The target is an aldo/keto reductase from Pseudomonadota.

Target sequence: MADEILAEAGYRVEGIQNHYSLLYRSSEQAGILDYCHDHGISFFAYMVLEQGALTGKYSPENPLPHGSIRAKIYNGMLAQLRDLTEKLAAIGQSHGATASDVAIAWAIAKGTTPIVGITKSHHIDGLLRAKGIVLTSEEIAELETLADAANVNTRGVWEREM

Starting nanobody, numbered sequentially along the chain: EVQLVESGGGLVQAGDSLRLSCTASGRSIDEFYVAWFRQAPGKEREFVSVILPARDTSDYADSVRGRFSISADSAKNTVYLQMNSLKPEDTAVYYCAVVGVETEPDERDPDNWSHWGQGTQVTVSS

The predicted pose of the binder on its target:
Amino acid sequence: MADEILAEAGYRVEGIQNHYSLLYRSSEQAGILDYCHDHGISFFAYMVLEQGALTGKYSPENPLPHGSIRAKIYNGMLAQLRDLTEKLAAIGQSHGATASDVAIAWAIAKGTTPIVGITKSHHIDGLLRAKGIVLTSEEIAELETLADAANVNTRGVWEREM
Amino acid sequence: EVQLVESGGGLVQAGDSLRLSCTASGRSIDEFYVAWFRQAPGKEREFVSVILPARDTSDYADSVRGRFSISADSAKNTVYLQMNSLKPEDTAVYYCAVVGVETEPDERDPDNWSHWGQGTQVTVSS
């Protein structure tokens, strides 16, 4: 149905851009990722690192800096994220890479093109490094299981509540 | 192509209140972090307050905490700064700024903001 509407309009859709991360998979659950894959439409994933929360840099012992909105949003969930961020770091170590690299590699493995908020000088390098990481099906499943177990709320205002 | 228009500035006496408005056009404020900065003559642009309307979460510089309140009205595509108990040191041009929610900004650094309004003057006399 959506593919017929896009084809009828005659537009060449360059892509869809939605919030997508280990902690927010609503586009996948709604079938949007499969639709994009089947129709050659790029899916641009933003907030893949959940504004730093999935980098492994932060924990209850080393939280996001006081006085930022990111701290207000994420500091209260850092304890719930510990198992996931530790697993991201462990997988990173086995690939010679960081937890951030693994989180980005996961988003790539799910069929998305990540948009990450890094400096321009580091943007290409980080994306290339993550593309070089081939996660196993077991690694992907384990990350997704730990992400679900974290039971956190990262919804934006554009997403409908279910 | 977001454009921002500030309004509500003026001349007031110490202890007075003012409410500034920042109205966006072209795109929804729900797509952005929205901040107020201010610049006094001869000084650098200084962070005042920030809101993420999509999460209804806000924060303030220590110098204004407890006196200023930031809020958003997504239906009017407008962010407000309610400024109470104004002091002469609050005198400045106040600027509204936005940056996309897909970035990881240092919210207090003016160089991390992508679009700015033209500013509105607030002058607080003793």

The structures are predicted, and the binding outcomes are computed from them rather than measured.

## Mutant 1

Against the target, R55F+T57V makes for a better predicted binder. In the binder's CDR2, R55 lies against target I73 and T154 and hydrogen-bonds to the T154 backbone. F55 gives up that bond, keeps I73 and reaches target M47, R155 and G156. Binder V57 retains threonine's contacts with target I69 and I73 and adds K72, while binder A54 gains a backbone-to-backbone hydrogen bond with target V157. This largely nonpolar patch probably prefers hydrophobic partners. Both substitutions carry forward.

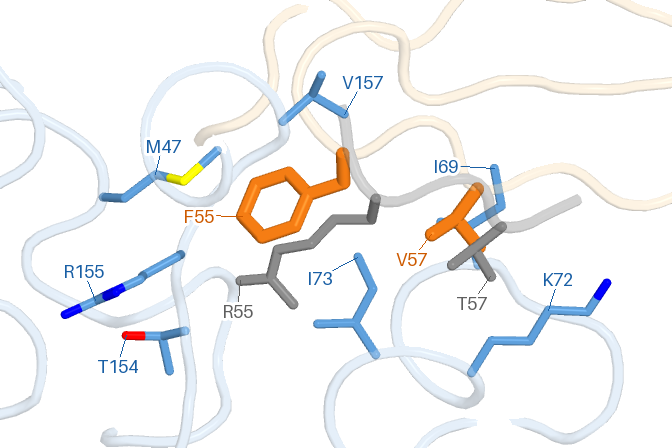
R55F+T57V, with old side chains gray, new ones orange, and target residues including M47, I69 and I73 blue. In every panel, a dashed line is a polar contact in that particular model; the text follows the consensus of the predictions, so the two can differ.

## Mutant 2

A54P+F55I+T103S brings a loss of predicted affinity and is dropped. Proline has no amide hydrogen, which may explain why binder position 54 loses its backbone bond to target V157. Binder I55 touches target I73 and V157 but lacks the ring's reach to M47. In CDR3, position 103 is marginal with either side chain.

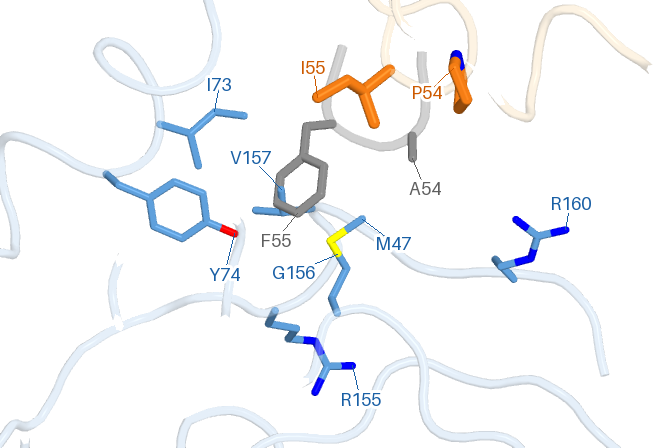
A54P+F55I beside target M47, I73 and V157.

## Mutant 3

Swapping in Y33S+D56G leaves a far weaker predicted binder, with no reliable placement on the target. In the best design so far, Y33 of CDR1 hydrogen-bonds to target Q51 and rests against I69 and R70, whereas binder D56 only grazes target V157. Losing the tyrosine is the likelier cause, though glycine could also loosen CDR2.

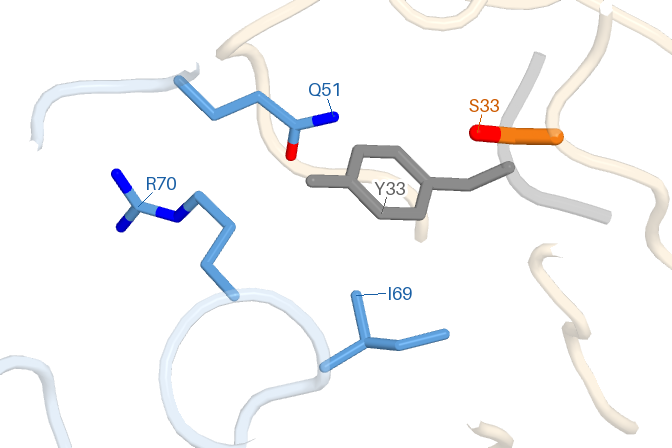
Y33S beside target Q51, I69 and R70.

## Mutant 4

Here the substitutions are L52Y+D59Y, and predicted binding is greatly diminished. Beforehand, binder L52 contacts target I69, and binder D59 forms a salt bridge with target K72. The mutant cannot be placed with confidence, so I can only infer that crowding at 52, the lost charge at 59, or both are responsible.

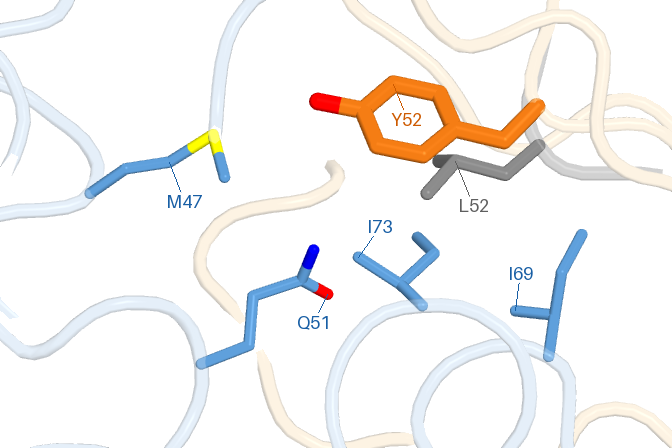
L52Y beside target M47, Q51, I69 and I73.

## Mutant 5

When Y33R+V50L+E102L is modeled, the complex is severely destabilized and has no dependable geometry. Binder Y33 and V50 both sit against target I69 beforehand, while binder E102 only skims the surface around target M47. Arginine at 33 removes the aromatic ring and may be repelled by target R70, but the three effects cannot be separated.

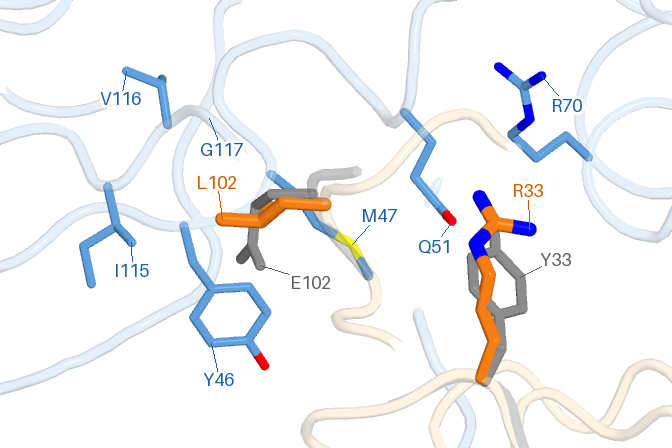
Y33R+E102L laid onto the earlier design's pose, near target M47, Q51 and R70.

## Mutant 6

D30N+E102D leaves the nanobody a stronger predicted binder. Where E102 hardly engages, the shorter D102 nestles against target M47 and L49 and hydrogen-bonds to the backbone of V48, L49 and Q51. Backbone amides are good partners for a carboxylate, and aspartate seems to have the length to meet them. Binder position 30 stays peripheral, although its neighbor E31 gains contact with target Y46. The contacts point to D102 without isolating it, and both substitutions are kept.

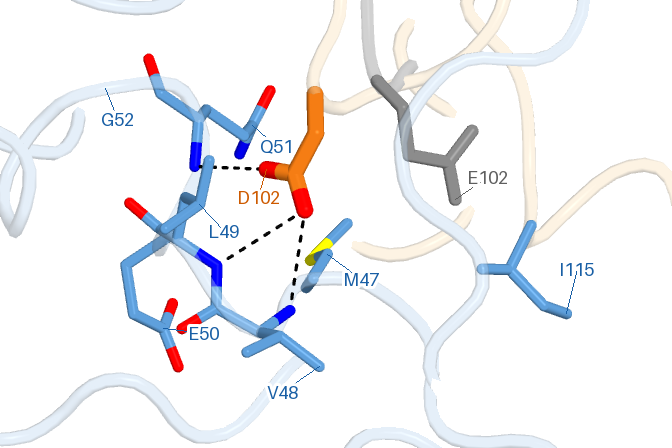
E102D beside target M47, V48, L49 and Q51.

## Mutant 7

L52D makes for a better predicted binder of the target. Binder L52 offers only a nonpolar contact with target I69, whereas D52 hydrogen-bonds to target Q51 and touches I73. Binder Y33 also settles against that glutamine. Despite the flanking isoleucines, this spot apparently rewards a short polar group that can pair with Q51. The gain belongs to this one substitution, which joins the best design so far.

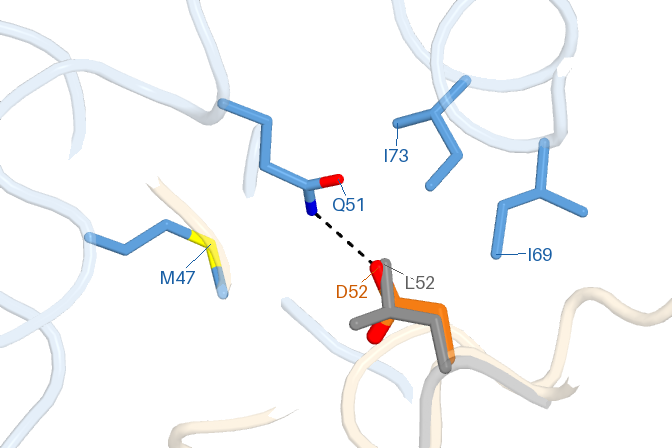
L52D beside target Q51, I69 and I73.

## Mutant 8

A54M+V101H gives a large loss of predicted affinity. Locally it looks attractive: binder M54 keeps the backbone bond to target V157 and adds Y46, M47, G156 and E159, while binder H101 keeps target M47 and adds Q51. However, binder D102 loses its contact with target M47 and its bond to V48, and binder E31 leaves target Y46. The added bulk may displace interactions worth more than those it creates.

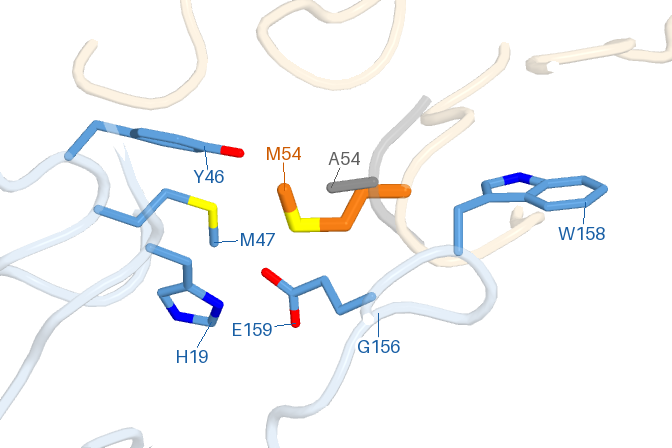
A54M beside target Y46, M47, G156 and E159.

## Mutant 9

Introducing I51K+V101F is expected to weaken binding. Binder position 51 remains at the fringe of target I69. Binder F101, like histidine before it, touches target Q51 as well as M47, and again binder E31 loses target Y46. Binder D52 also parts from target I73. A ring at 101 may shift its neighbors, though neither ring is tested alone.

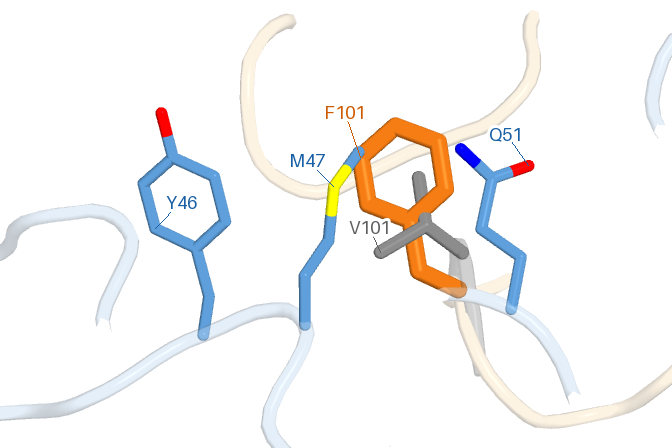
V101F beside target Y46, M47 and Q51.

## Mutant 10

Next comes D59T+D102E, which diminishes computed binding. Binder T59 cannot keep the salt bridge to target K72. Binder E102 bonds to the backbone of target M47 in place of V48, L49 and Q51. This supports the idea that one extra methylene spoils the fit at 102, although the missing salt bridge may share the blame.

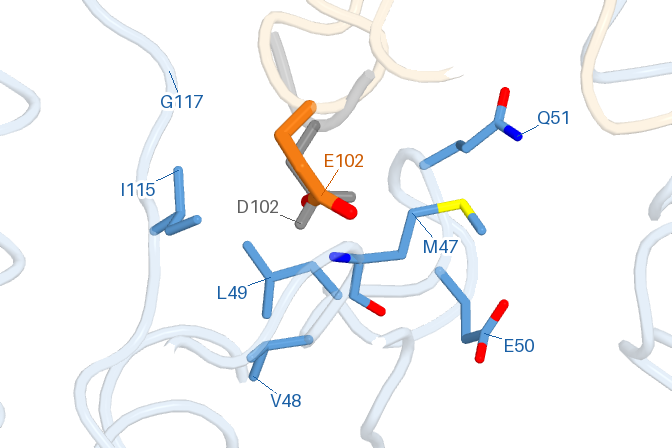
D102E beside target M47, V48, L49 and Q51.

## Mutant 11

With P53Y+F55M+D102Y, the modeled complex is strongly destabilized, and no convincing binding mode emerges. Binder P53 only brushes target W158, but may shape CDR2. The other substitutions remove the ring lying on target M47 and I73 and the carboxylate holding the backbone around target L49, plausibly undoing two anchors at once.

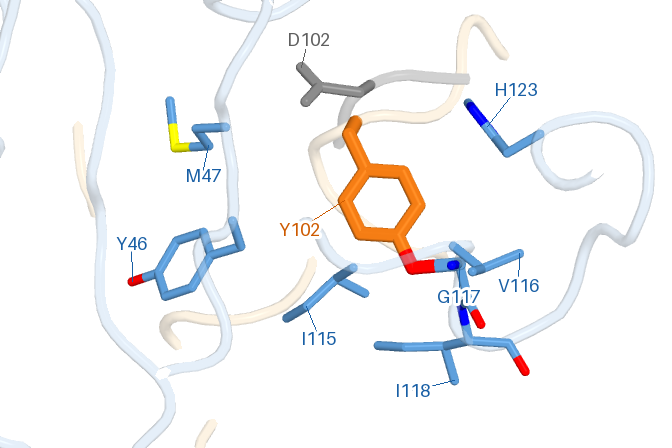
D102Y near target Y46, M47 and G117.

## Mutant 12

V99I+T103N leaves predicted binding about the same and is not adopted. Binder V99 scarcely reaches target I118, and I99 finds no consistent partner. Binder T103 lies against target G117 and T119, whereas N103 only skims V116 and G117. These CDR3 contacts seem to contribute little.

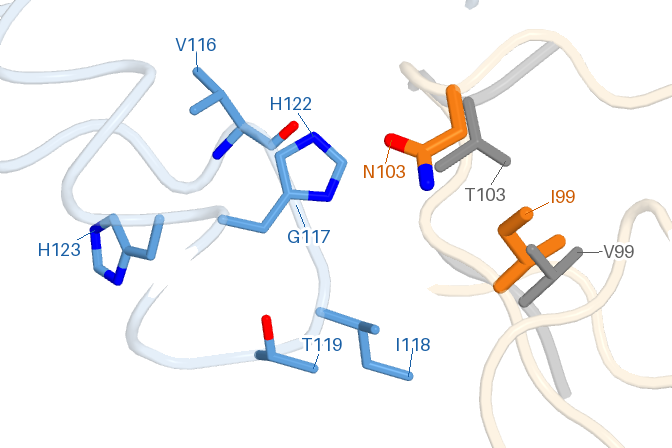
V99I+T103N near target V116, G117, I118 and T119.

## Mutant 13

R27L+E104H+E107W makes for a far worse predicted binder, whose position on the target is uncertain. Binder R27 is peripheral beforehand, but binder E104 forms salt bridges with target K57 and R70 and a hydrogen bond with Y58. Binder E107 bonds to the backbone of target I69. Removing both acids from beside this basic patch is the likely cost.

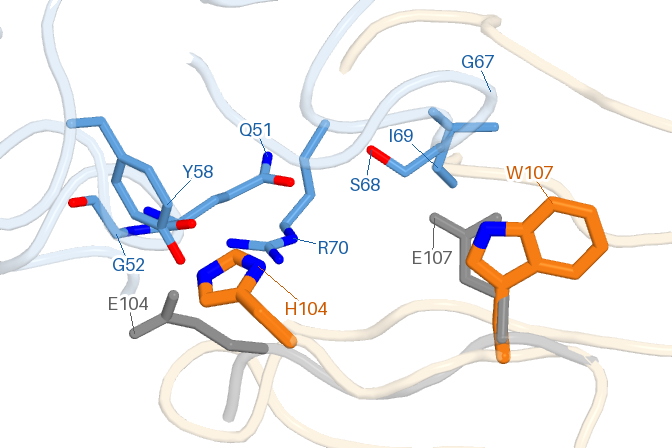
E104H+E107W laid onto the earlier design's pose, near target Y58, I69 and R70.

## Mutant 14

V101P produces a steep fall in predicted affinity, leaving no trustworthy complex. Binder V101 rests only on target M47, and that contact hardly explains so large an effect. Proline restricts the backbone and removes an amide hydrogen, so it may distort the stretch of CDR3 that presents D102.

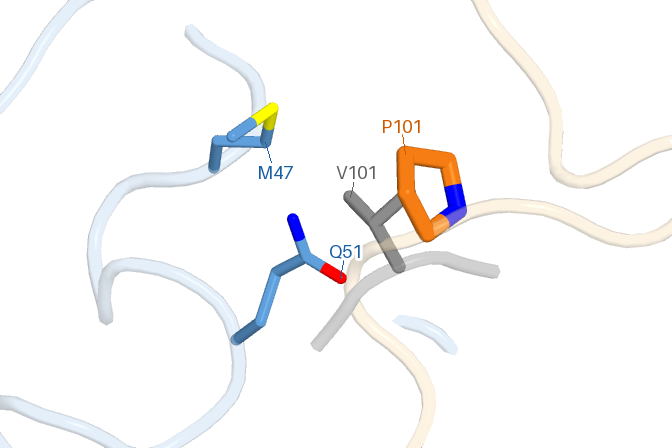
V101P beside target M47 and Q51.

## Mutant 15

Swapping in D52Y+V57R is predicted to weaken binding greatly, and the mutant finds no reliable seat. Tyrosine replaces the short binder side chain bonded to target Q51, and again accompanies a large loss at this position. Arginine replaces a valine tucked against target I69, K72 and I73, bringing positive charge near the lysine. Either could be responsible.

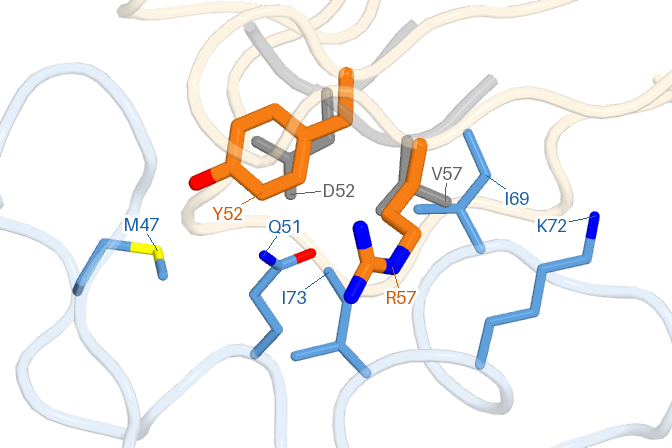
D52Y+V57R near target Q51, I69, K72 and I73.

## Mutant 16

Here the substitutions are E31M+A54I+G100N, and predicted binding is enhanced. Binder M31 keeps target Y46 and extends to Q17 and I115, while the backbones of binder G26 and S28 gain hydrogen bonds to target Q17. Binder I54 preserves the bond to target V157 and adds H19, M47 and E159. Binder N100 meets target V116 and G117, where glycine only grazed I118. Unlike in A54M+V101H, binder D102 keeps its contacts, so a larger residue at 54 can be accommodated. All three are kept, with their individual shares unknown.

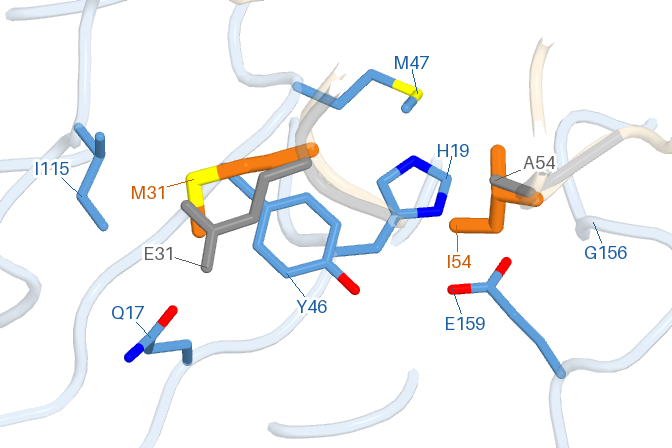
E31M+A54I beside target Q17, H19, Y46, M47 and I115.

## What the predictions favor

The best design overall carries D30N+E31M+L52D+A54I+R55F+T57V+G100N+E102D and is predicted to bind far better than the starting nanobody, with a confidently modeled interface.

Final sequence: EVQLVESGGGLVQAGDSLRLSCTASGRSINMFYVAWFRQAPGKEREFVSVIDPIFDVSDYADSVRGRFSISADSAKNTVYLQMNSLKPEDTAVYYCAVVNVDTEPDERDPDNWSHWGQGTQVTVSS

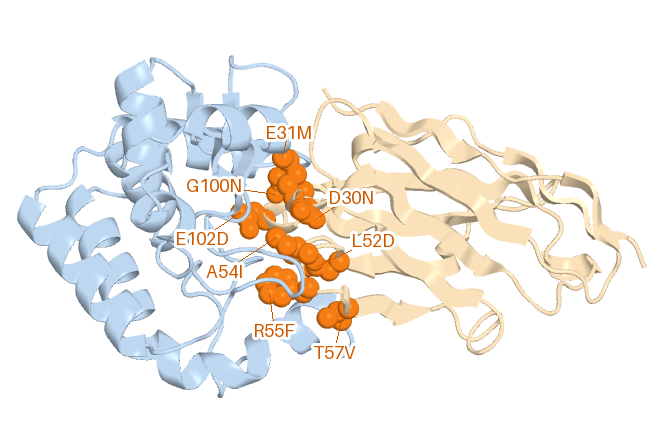
The final complex, with the target pale blue, the binder pale orange and side chains that differ from the start as orange spheres.

The predictions favor hydrophobic cover over target M47, I69 and I73, supplied by binder I54, F55, V57 and a compact V101, with the backbone at 54 free to bond to target V157. Binder M31 extends that cover toward target Y46 and I115.

They also favor closely fitted polar groups: binder Y33 and D52 for target Q51, the short acid D102 for the target backbone at V48, L49 and Q51, binder E104 for target K57 and R70, and binder E107 for the target I69 backbone.

The clearest thing to avoid is proline at binder position 101. On the less direct evidence of combined substitutions, the predictions also disfavor proline at 54, aromatic rings at 52, 101 or 102, arginine at 57, and the loss of binder Y33, F55 or the acids facing the target's basic residues.